Client: My target is UPF0235 protein EYN52_12235 from unclassified Alphaproteobacteria, possibly a single domain of it: MSSRPFIATEDGVTVFIRATTKASRAGATGIYKDCQNKNFLSLSVTVSAVKGYANKRIIKELAKICGVAPRRVTLCAGAYGRHKRFHVSGDPVALSAALNRAVP

My starting binder is a nanobody, numbered sequentially along its chain: EVQLVESGGGLVQPGGSLRLSCAASGVTFSTNAMGWFRQAPGKGREFVATHSDIFGDGRTNYADSVKGRFTISRDNAGNSVYLQMNSLRAEDTAVYYCLFSEKRGPGPDDFKRYWGQGTQVTVSS

In silico complex, binder last:
């Protein structure tokens, strides 16, 4: 049916994010499926989309979910859009387990 | 240190089945996960499947390309992992690597990874 919103790689995981800005609370809120059936982890942040503030906060939230330092989270695509791709460096099995726990 | 021995690879016709095994020795820490990656010629290593007890819940995860065809399972003693591969296709041809990931401390980066030497799976008529 659906794929997970992340892909394990040799050196970490690639995570597909749908960002919601100006939310009342930060955190993972579920899986969003777009019209091409691609899955994204819905992630809310409390800051606005202005001048990359959202991207910085998303990095912090992903790092928290994955249990890694923020420097291990890198924005790969979608700097200016709601649909973004990040890479989290580290142990791919541990990172996949953490992401699975964050999204039922 | 942890050492991994893979077995069960071979040559099989499309639609066939193989069962891969990976035995871990030298395991010191009980909080760990095991799994499989594969590498086809000219490509990087790609994720196949994992079984994780890092959060105590024994969760499995599969790449979309193998879901419904491959099943990962784990020995109750916790030191061996198996990959049952059914309905094999030519695109499953690769060297399959066992991965063992062990939590060695309380910190977020306190994991140690170990890779096996690989076992060749060839799907050809």
């Amino acid at each position: 049916m659906s794929s997970r919103p992340f892909i394990a790689t040799e050196d970490g995981v690639t995570v597909f994010i749908r960002a919601t800005t100006k939310a009342s609370r930060a955190g993972a809120t579920g899986i969003y499926k777009d019209c091409q059936n691609k899955n994204f982890l819905s992630l809310s942040v409390t800051v606005s989309a202005v001048k990359g503030y959202a991207n910085k906060r998303i990095i912090k939230e992903l790092a928290k979910i994955c249990g890694v330092a923020p420097r291990r989270v890198t924005l790969c695509a979608g700097a200016y859009g709601r649909h973004k791709r990040f890479h989290v460096s580290g142990d791919p099995v541990a990172l996949s387990a953490a992401l699975n726990r964050a999204v039922p | 240190e942890v050492q991994l021995v893979e077995s069960g690879g071979g040559l099989v016709q499309p639609g066939g089945s193989l069962r891969l095994s990976c035995a871990a020795s030298g395991v010191t820490f009980s909080t760990n996960a095991m799994g499989w990656f594969r590498q086809a010629p000219g490509k990087g290593r790609e994720f196949v499947a994992t079984h994780s007890d890092i959060f105590g819940d024994g969760r499995t995860n599969y790449a979309d390309s193998v879901k419904g065809r491959f099943t990962i399972s784990r020995d109750n003693a916790g030191n061996s992992v198996y990959l049952q591969m059914n309905s094999l296709r030519a695109e499953d041809t690769a060297v399959y690597y066992c991965l063992f990931s062990e939590k060695r401390g309380p910190g977020p980066d306190d994991f140690k990874r170990y890779w096996g030497q690989g076992t060749q799976v060839t799907v050809s008529s």

How does it sit?

Consultant: Its CDR loops gather around a target helix. The binder's Ala33, Thr50 and Leu99 surround target Val93, while its Phe55 lies across target Ala97, Ala98 and Arg101. In CDR3, Asp109 and Arg113 form salt bridges with target Arg72 and Asp91, respectively. Framework residues cover the target's Ala8 to Glu10. Every structure and outcome here, whether gain, loss or no change, is computed rather than measured.

Client: Should I expect valine in place of Phe55 to leave binding intact, or change it?

Consultant: Change it, much for the worse, the prediction says. The CDR2 ring rests on target Ala97, Ala98 and Arg101, and with valine no reliable pose emerges. Valine is probably too short to cover that stretch of helix.

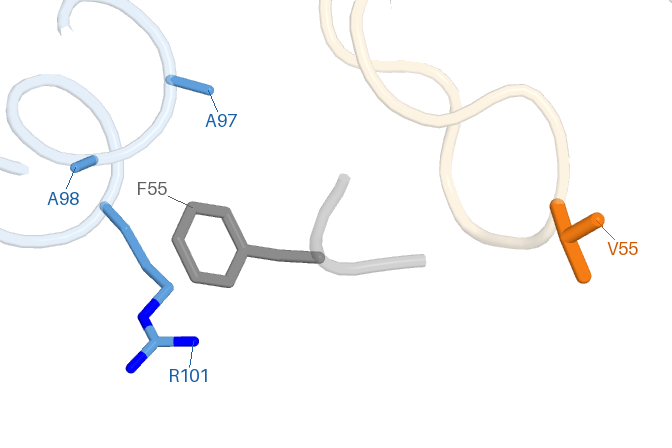
Valine in place of Phe55, overlaid on the earlier pose by target Ala97, Ala98 and Arg101, with the old side chain gray, the new orange and target residues blue. Only one of the repeated predictions is pictured each time, with dashes for its possible hydrogen bonds; only those that persist from model to model count as bonds in the text.

Client: Would leucine in place of Pro108, with asparagine in place of Arg113, be a step backward?

Consultant: No, a predicted step forward. Proline touches target Gly67, and leucine extends that CDR3 contact to Cys66. Asparagine gives up arginine's salt bridge to target Asp91 and hydrogen bond to the Glu10 backbone. Added nonpolar packing may outweigh those losses, but neither substitution can take the credit alone. Both enter the running best.

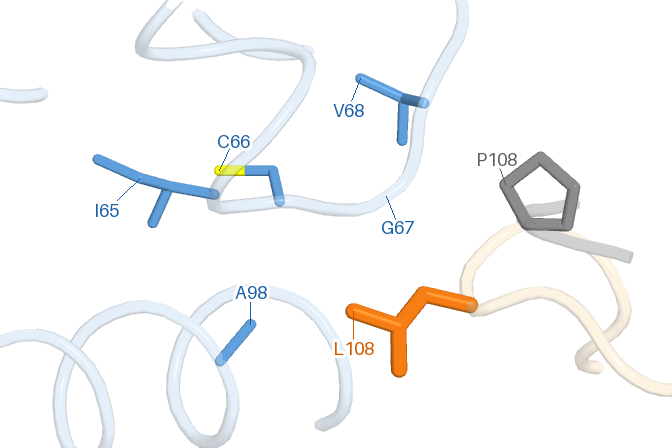
Leucine in place of Pro108, near target Cys66, Gly67 and Val68.

Client: What's the binding verdict on leucine in place of Arg59, plus tryptophan in place of Asp109?

Consultant: Unfavorable: much weaker predicted binding. Arg59 in CDR2 hydrogen-bonds to the backbone of target Asn100, and Asp109 lies against target Val68 and Arg72. The new design has no dependable pose. Losing either polar side chain could be responsible, as could tryptophan's bulk.

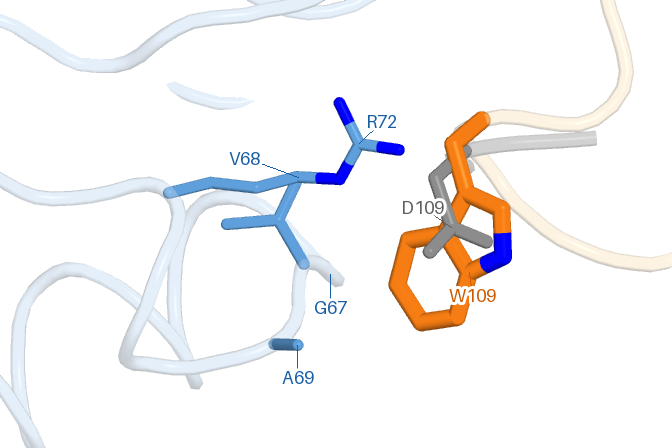
Tryptophan in place of Asp109, near target Val68, Ala69 and Arg72.

Client: Does alanine in place of Leu108 make this a weaker binder?

Consultant: Yes, far weaker in the model. Leucine fits against target Cys66 and Gly67, whereas the alanine design finds no convincing placement. A lone methyl group presumably covers too little of that surface.

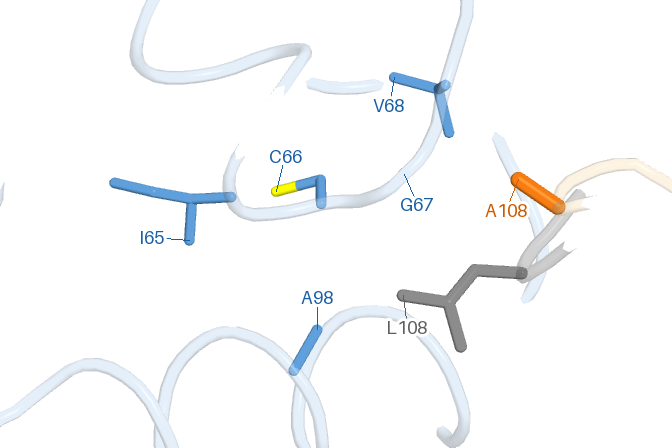
Alanine in place of Leu108, overlaid on the earlier pose by target Cys66 and Gly67.

Client: Rate tyrosine in place of Arg59 as a modification to binding.

Consultant: Beneficial, most likely, going by the prediction. Arginine engages target Asn100; tyrosine drops the backbone hydrogen bond but spreads over Ser96, Ala97 and Asn100. A broad ring seems to suit this helix face, even though binder Asp64 loses touch with target Ser3. Tyr59 joins the running best.

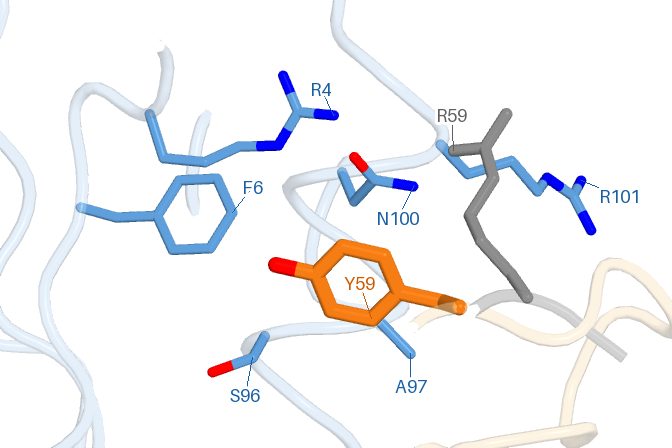
Tyrosine in place of Arg59, near target Ser96, Ala97 and Asn100.

Client: Is it true that glutamate in place of Gly107 would leave binding unaffected?

Consultant: No, predicted binding drops sharply. Both residues only graze target Gly67, so the contacts don't explain it. CDR3 may need glycine's backbone freedom here.

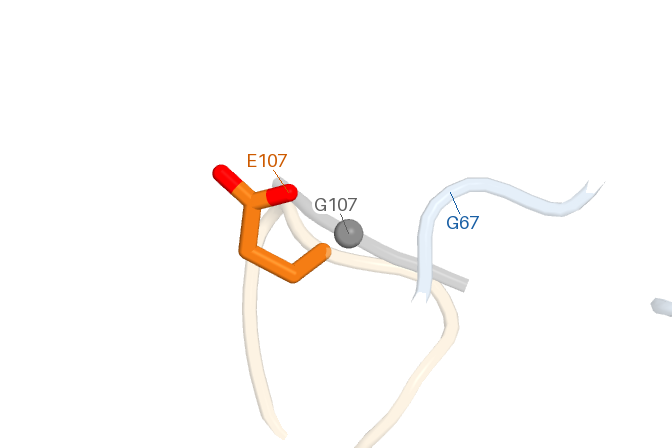
Glutamate in place of Gly107, near target Gly67.

Client: Should I expect aspartate in place of Ser101 and leucine in place of Phe111 to preserve binding, or change it?

Consultant: Change it, with a large predicted loss. In CDR3, Ser101 hydrogen-bonds to target Asp91, and Phe111 leans on target Asp91 and Ala94. The altered design lacks a trustworthy pose. Facing aspartates could repel and leucine offers less surface, but the two effects can't be separated.

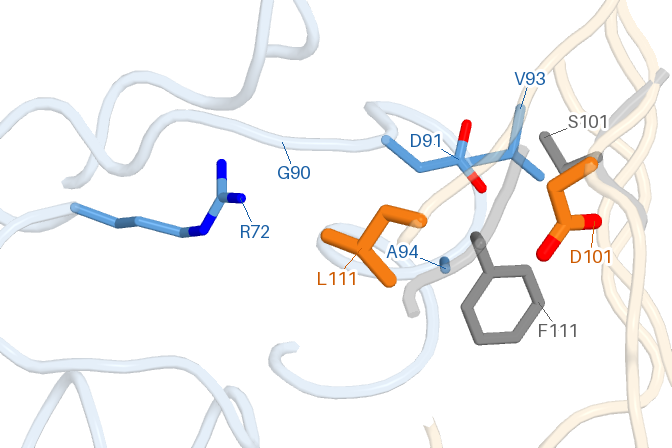
Aspartate in place of Ser101 and leucine in place of Phe111, overlaid on the earlier pose by target Asp91 and Ala94.

Client: Would leucine in place of Ser52 be a step backward?

Consultant: Yes, modelled binding worsens greatly. This CDR2 serine just brushes target Val93 and Ala97, and leucine leaves the pose uncertain. There may be no room for a larger side chain.

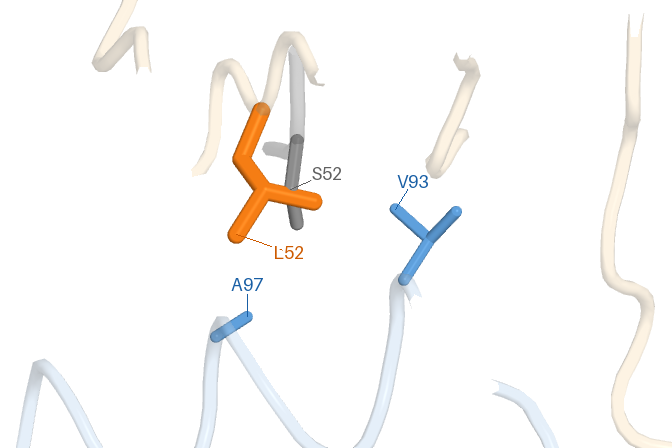
Leucine in place of Ser52, overlaid on the earlier pose by target Val93 and Ala97.

Client: What's the verdict on tryptophan in place of Phe55, together with proline in place of Leu108?

Consultant: Unfavorable: predicted binding is far weaker. Phe55 holds its helix patch, while Leu108 now touches target Cys66 and Ala98 and shares a backbone hydrogen bond with Gly67. With both replaced, no clear pose remains. Tryptophan may be oversized, and proline has no backbone NH to donate; either could matter.

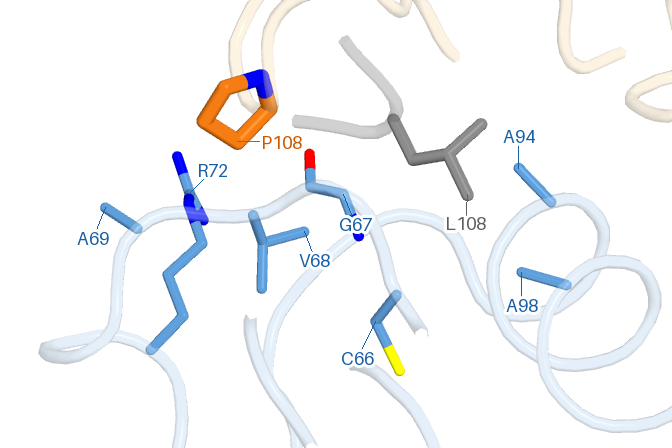
Proline in place of Leu108, overlaid on the earlier pose by target Cys66, Gly67 and Ala98.

Client: With Tyr59 now present, does alanine in place of Leu108 make a weaker binder?

Consultant: Yes, weaker by prediction, though the drop is smaller this time. Alanine keeps the backbone hydrogen bond with target Gly67 but loses the packing on Cys66 and Ala98. Binder Asp109 gains a salt bridge to target Arg72, apparently too little to compensate.

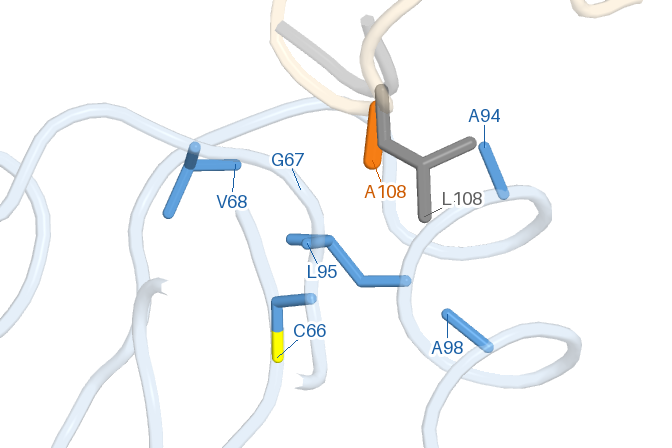
Alanine in place of Leu108, near target Cys66, Gly67 and Ala98.

Client: How do you rate glycine in place of Tyr59?

Consultant: Harmful, most likely, in the model. The ring's coverage of target Ser96, Ala97 and Asn100 vanishes, and glycine makes no lasting contact. Binder Asn61 gains a hydrogen bond to target Arg4, but binder Lys67 also approaches that like charge. The missing ring is the simplest explanation.

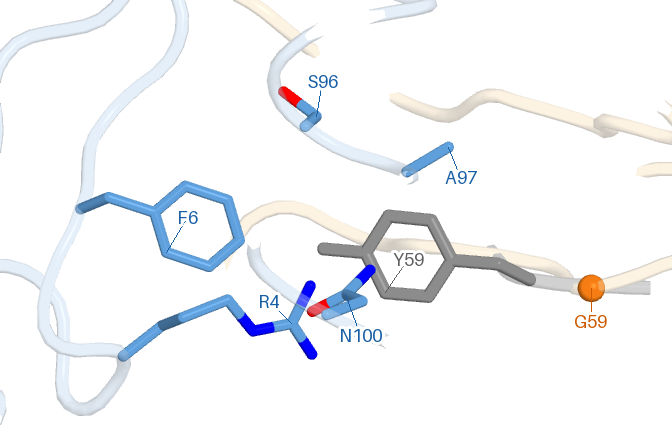
Glycine in place of Tyr59, near target Ser96, Ala97 and Asn100.

Client: Is it true that isoleucine in place of Phe55 would leave binding unaffected?

Consultant: No, computed binding falls steeply. The ring's fit on target Ala97, Ala98 and Arg101 gives way to an unresolved pose. Isoleucine is hydrophobic too, which suggests that shape matters as well.

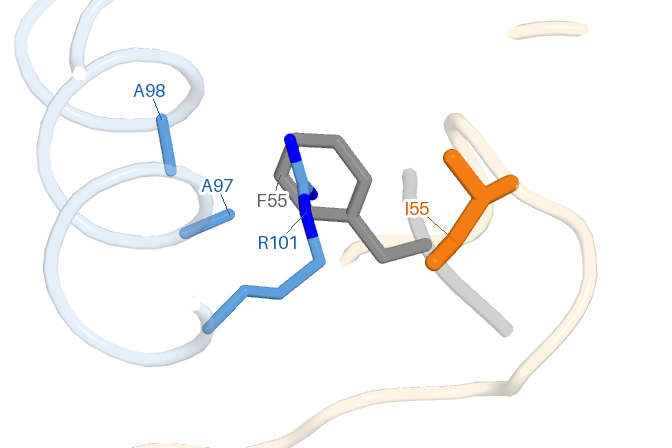
Isoleucine in place of Phe55, near target Ala97, Ala98 and Arg101.

Client: Should I expect asparagine in place of Asp57 and glycine in place of Phe111 to keep binding intact, or change it?

Consultant: Change it, greatly for the worse, as modelled. Asp57 in CDR2 hardly reaches target Asn100, whereas Phe111 rests on target Asp91 and Ala94. No credible pose results. Removing the ring is the likelier cause, but this design doesn't isolate it.

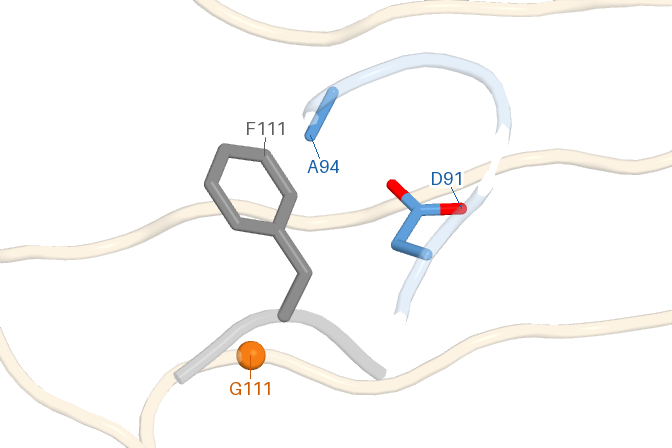
Glycine in place of Phe111, overlaid on the earlier pose by target Asp91 and Ala94.

Client: Would glutamine in place of Phe55 be a step backward?

Consultant: Yes, a long one in predicted binding, with no settled pose. A flexible, polar side chain probably can't replace a flat ring over the methyl groups of target Ala97 and Ala98.

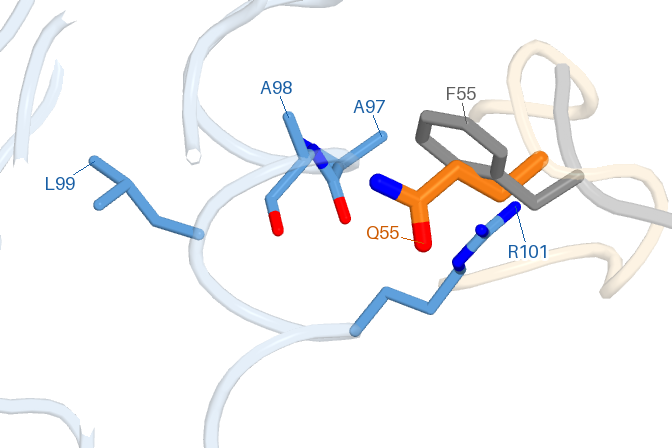
Glutamine in place of Phe55, overlaid on the earlier pose by target Ala97, Ala98 and Arg101.

Client: What's the binding verdict on aspartate in place of Phe55?

Consultant: Unfavorable: much weaker, the model says. Aspartate could in principle pair with target Arg101, yet no firm pose appears. Covering the neighboring alanines seems to count for more than matching that charge.

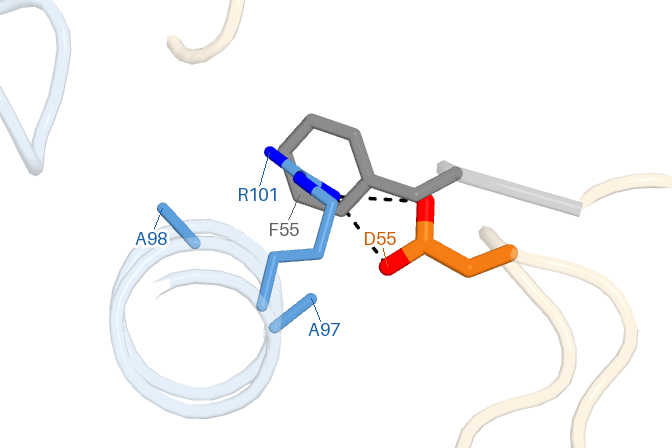
Aspartate in place of Phe55, near target Ala97, Ala98 and Arg101.

Client: Does glycine in place of Ala33 make this a weaker binder?

Consultant: No, a much stronger one, by prediction. The CDR1 alanine presses on target Val93, which glycine only skims. Binder Asn32 now hydrogen-bonds to target Asp91 and touches Ala94, and binder Ser101 meets target Val93. Meanwhile, binder Leu108 leaves target Cys66, and binder Phe111 leaves target Ala94. Removing the methyl may let the loops settle more snugly around the helix. Gly33 enters the running best.

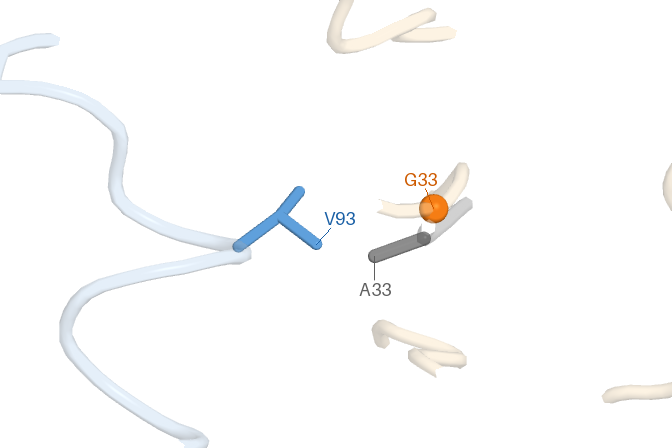
Glycine in place of Ala33, near target Val93.

Client: Rate arginine in place of Tyr59 on that background.

Consultant: Most likely very harmful to predicted binding. Arginine hydrogen-bonds to the backbone of target Asn100 but abandons Ser96 and Ala97, and brings its positive charge near target Arg4. Binder Asn32 also loses its hold on target Asp91 and Ala94. Lost packing and repulsion may both contribute.

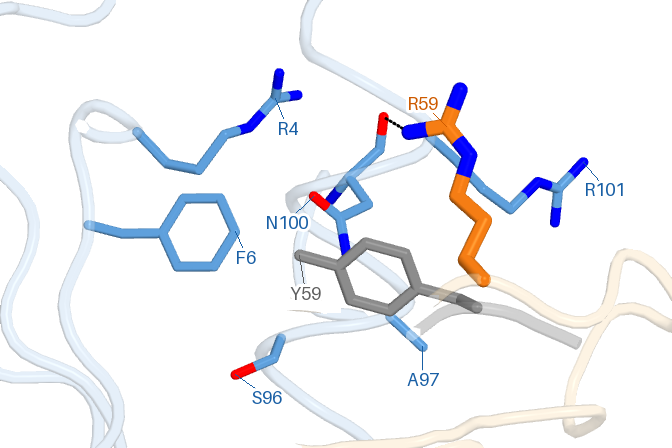
Arginine in place of Tyr59, near target Arg4, Ser96, Ala97 and Asn100.

Client: Is it true that histidine in place of Tyr59, with isoleucine in place of Leu99, would leave binding unaffected?

Consultant: No, predicted binding drops. Histidine hydrogen-bonds to target Arg4 and Asn100 but misses tyrosine's contacts with Ser96 and Ala97. In CDR3, isoleucine keeps leucine's contact with target Val93 and adds Pro92. Binder Asn32 and Thr50 lose their target contacts. The new bonds apparently don't repay the losses, though neither substitution can be blamed alone.

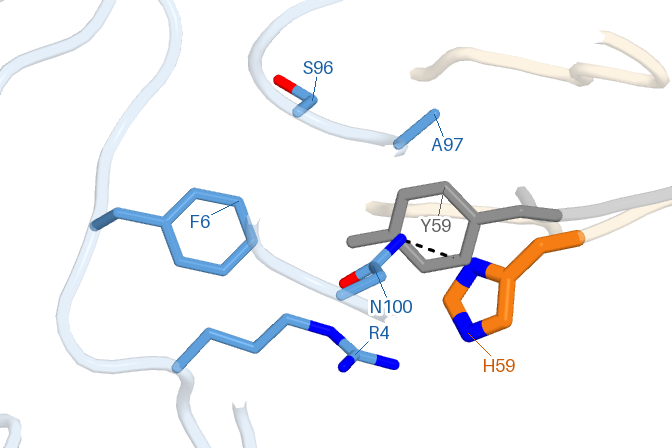
Histidine in place of Tyr59, near target Arg4, Ser96, Ala97 and Asn100.

Client: Should I expect arginine in place of Tyr59, with proline in place of Leu108, to leave binding intact, or change it?

Consultant: Change it, with a heavy predicted loss. Where tyrosine covers the helix, arginine scarcely meets target Asn100. Proline trades leucine's current contact, target Ala94, for Cys66 and Gly67, and binder Asn32 disengages again. Arginine alone is already costly, so proline's share is unclear.

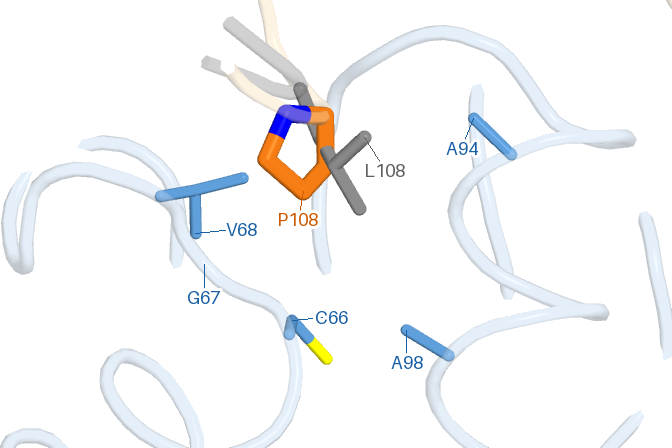
Proline in place of Leu108, near target Cys66, Gly67 and Ala94.

Client: Which design is best overall?

Consultant: The one carrying Gly33, Tyr59, Leu108 and Asn113, which has a confidently modelled interface and is predicted to bind far better than the start: EVQLVESGGGLVQPGGSLRLSCAASGVTFSTNGMGWFRQAPGKGREFVATHSDIFGDGYTNYADSVKGRFTISRDNAGNSVYLQMNSLRAEDTAVYYCLFSEKRGPGLDDFKNYWGQGTQVTVSS

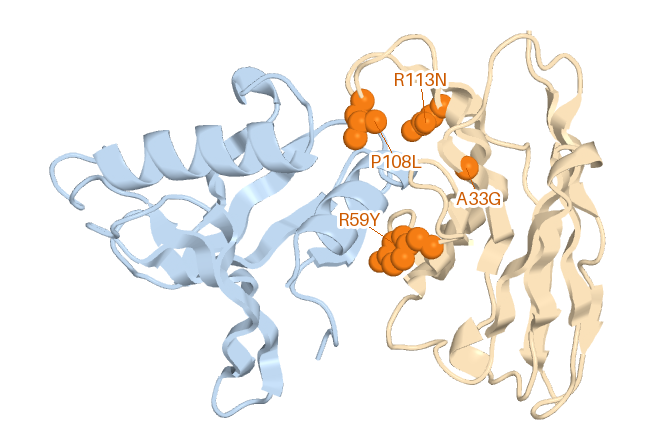
The final complex, with the target pale blue, the binder pale orange and side chains that differ from the start as orange spheres.

Client: So what does this target want from a binder?

Consultant: The predictions favor close coverage of the target helix from Val93 to Arg101. On the binder, that means phenylalanine at 55 over target Ala97, Ala98 and Arg101, tyrosine at 59 over target Ser96, Ala97 and Asn100, and leucine's nonpolar bulk at 108. They favor small residues near target Val93, with glycine at binder position 33 and serine at 52, and also glycine at 107.

Around that core, binder Asn32 and Ser101 hydrogen-bond to target Asp91, binder Phe111 lies against it, and binder Asp109 pairs with target Arg72. The framework's Phe37, Arg45 and Phe47 hold the target's Ala8 to Glu10. None of these is substituted alone, so their individual worth is less certain.

The predictions argue against aliphatic or polar replacements at binder position 55, shrinking 59 or 108, added bulk at 52 or 107, and arginine at 59 near target Arg4. They also caution against trading well-fitted packing for an extra hydrogen bond or salt bridge.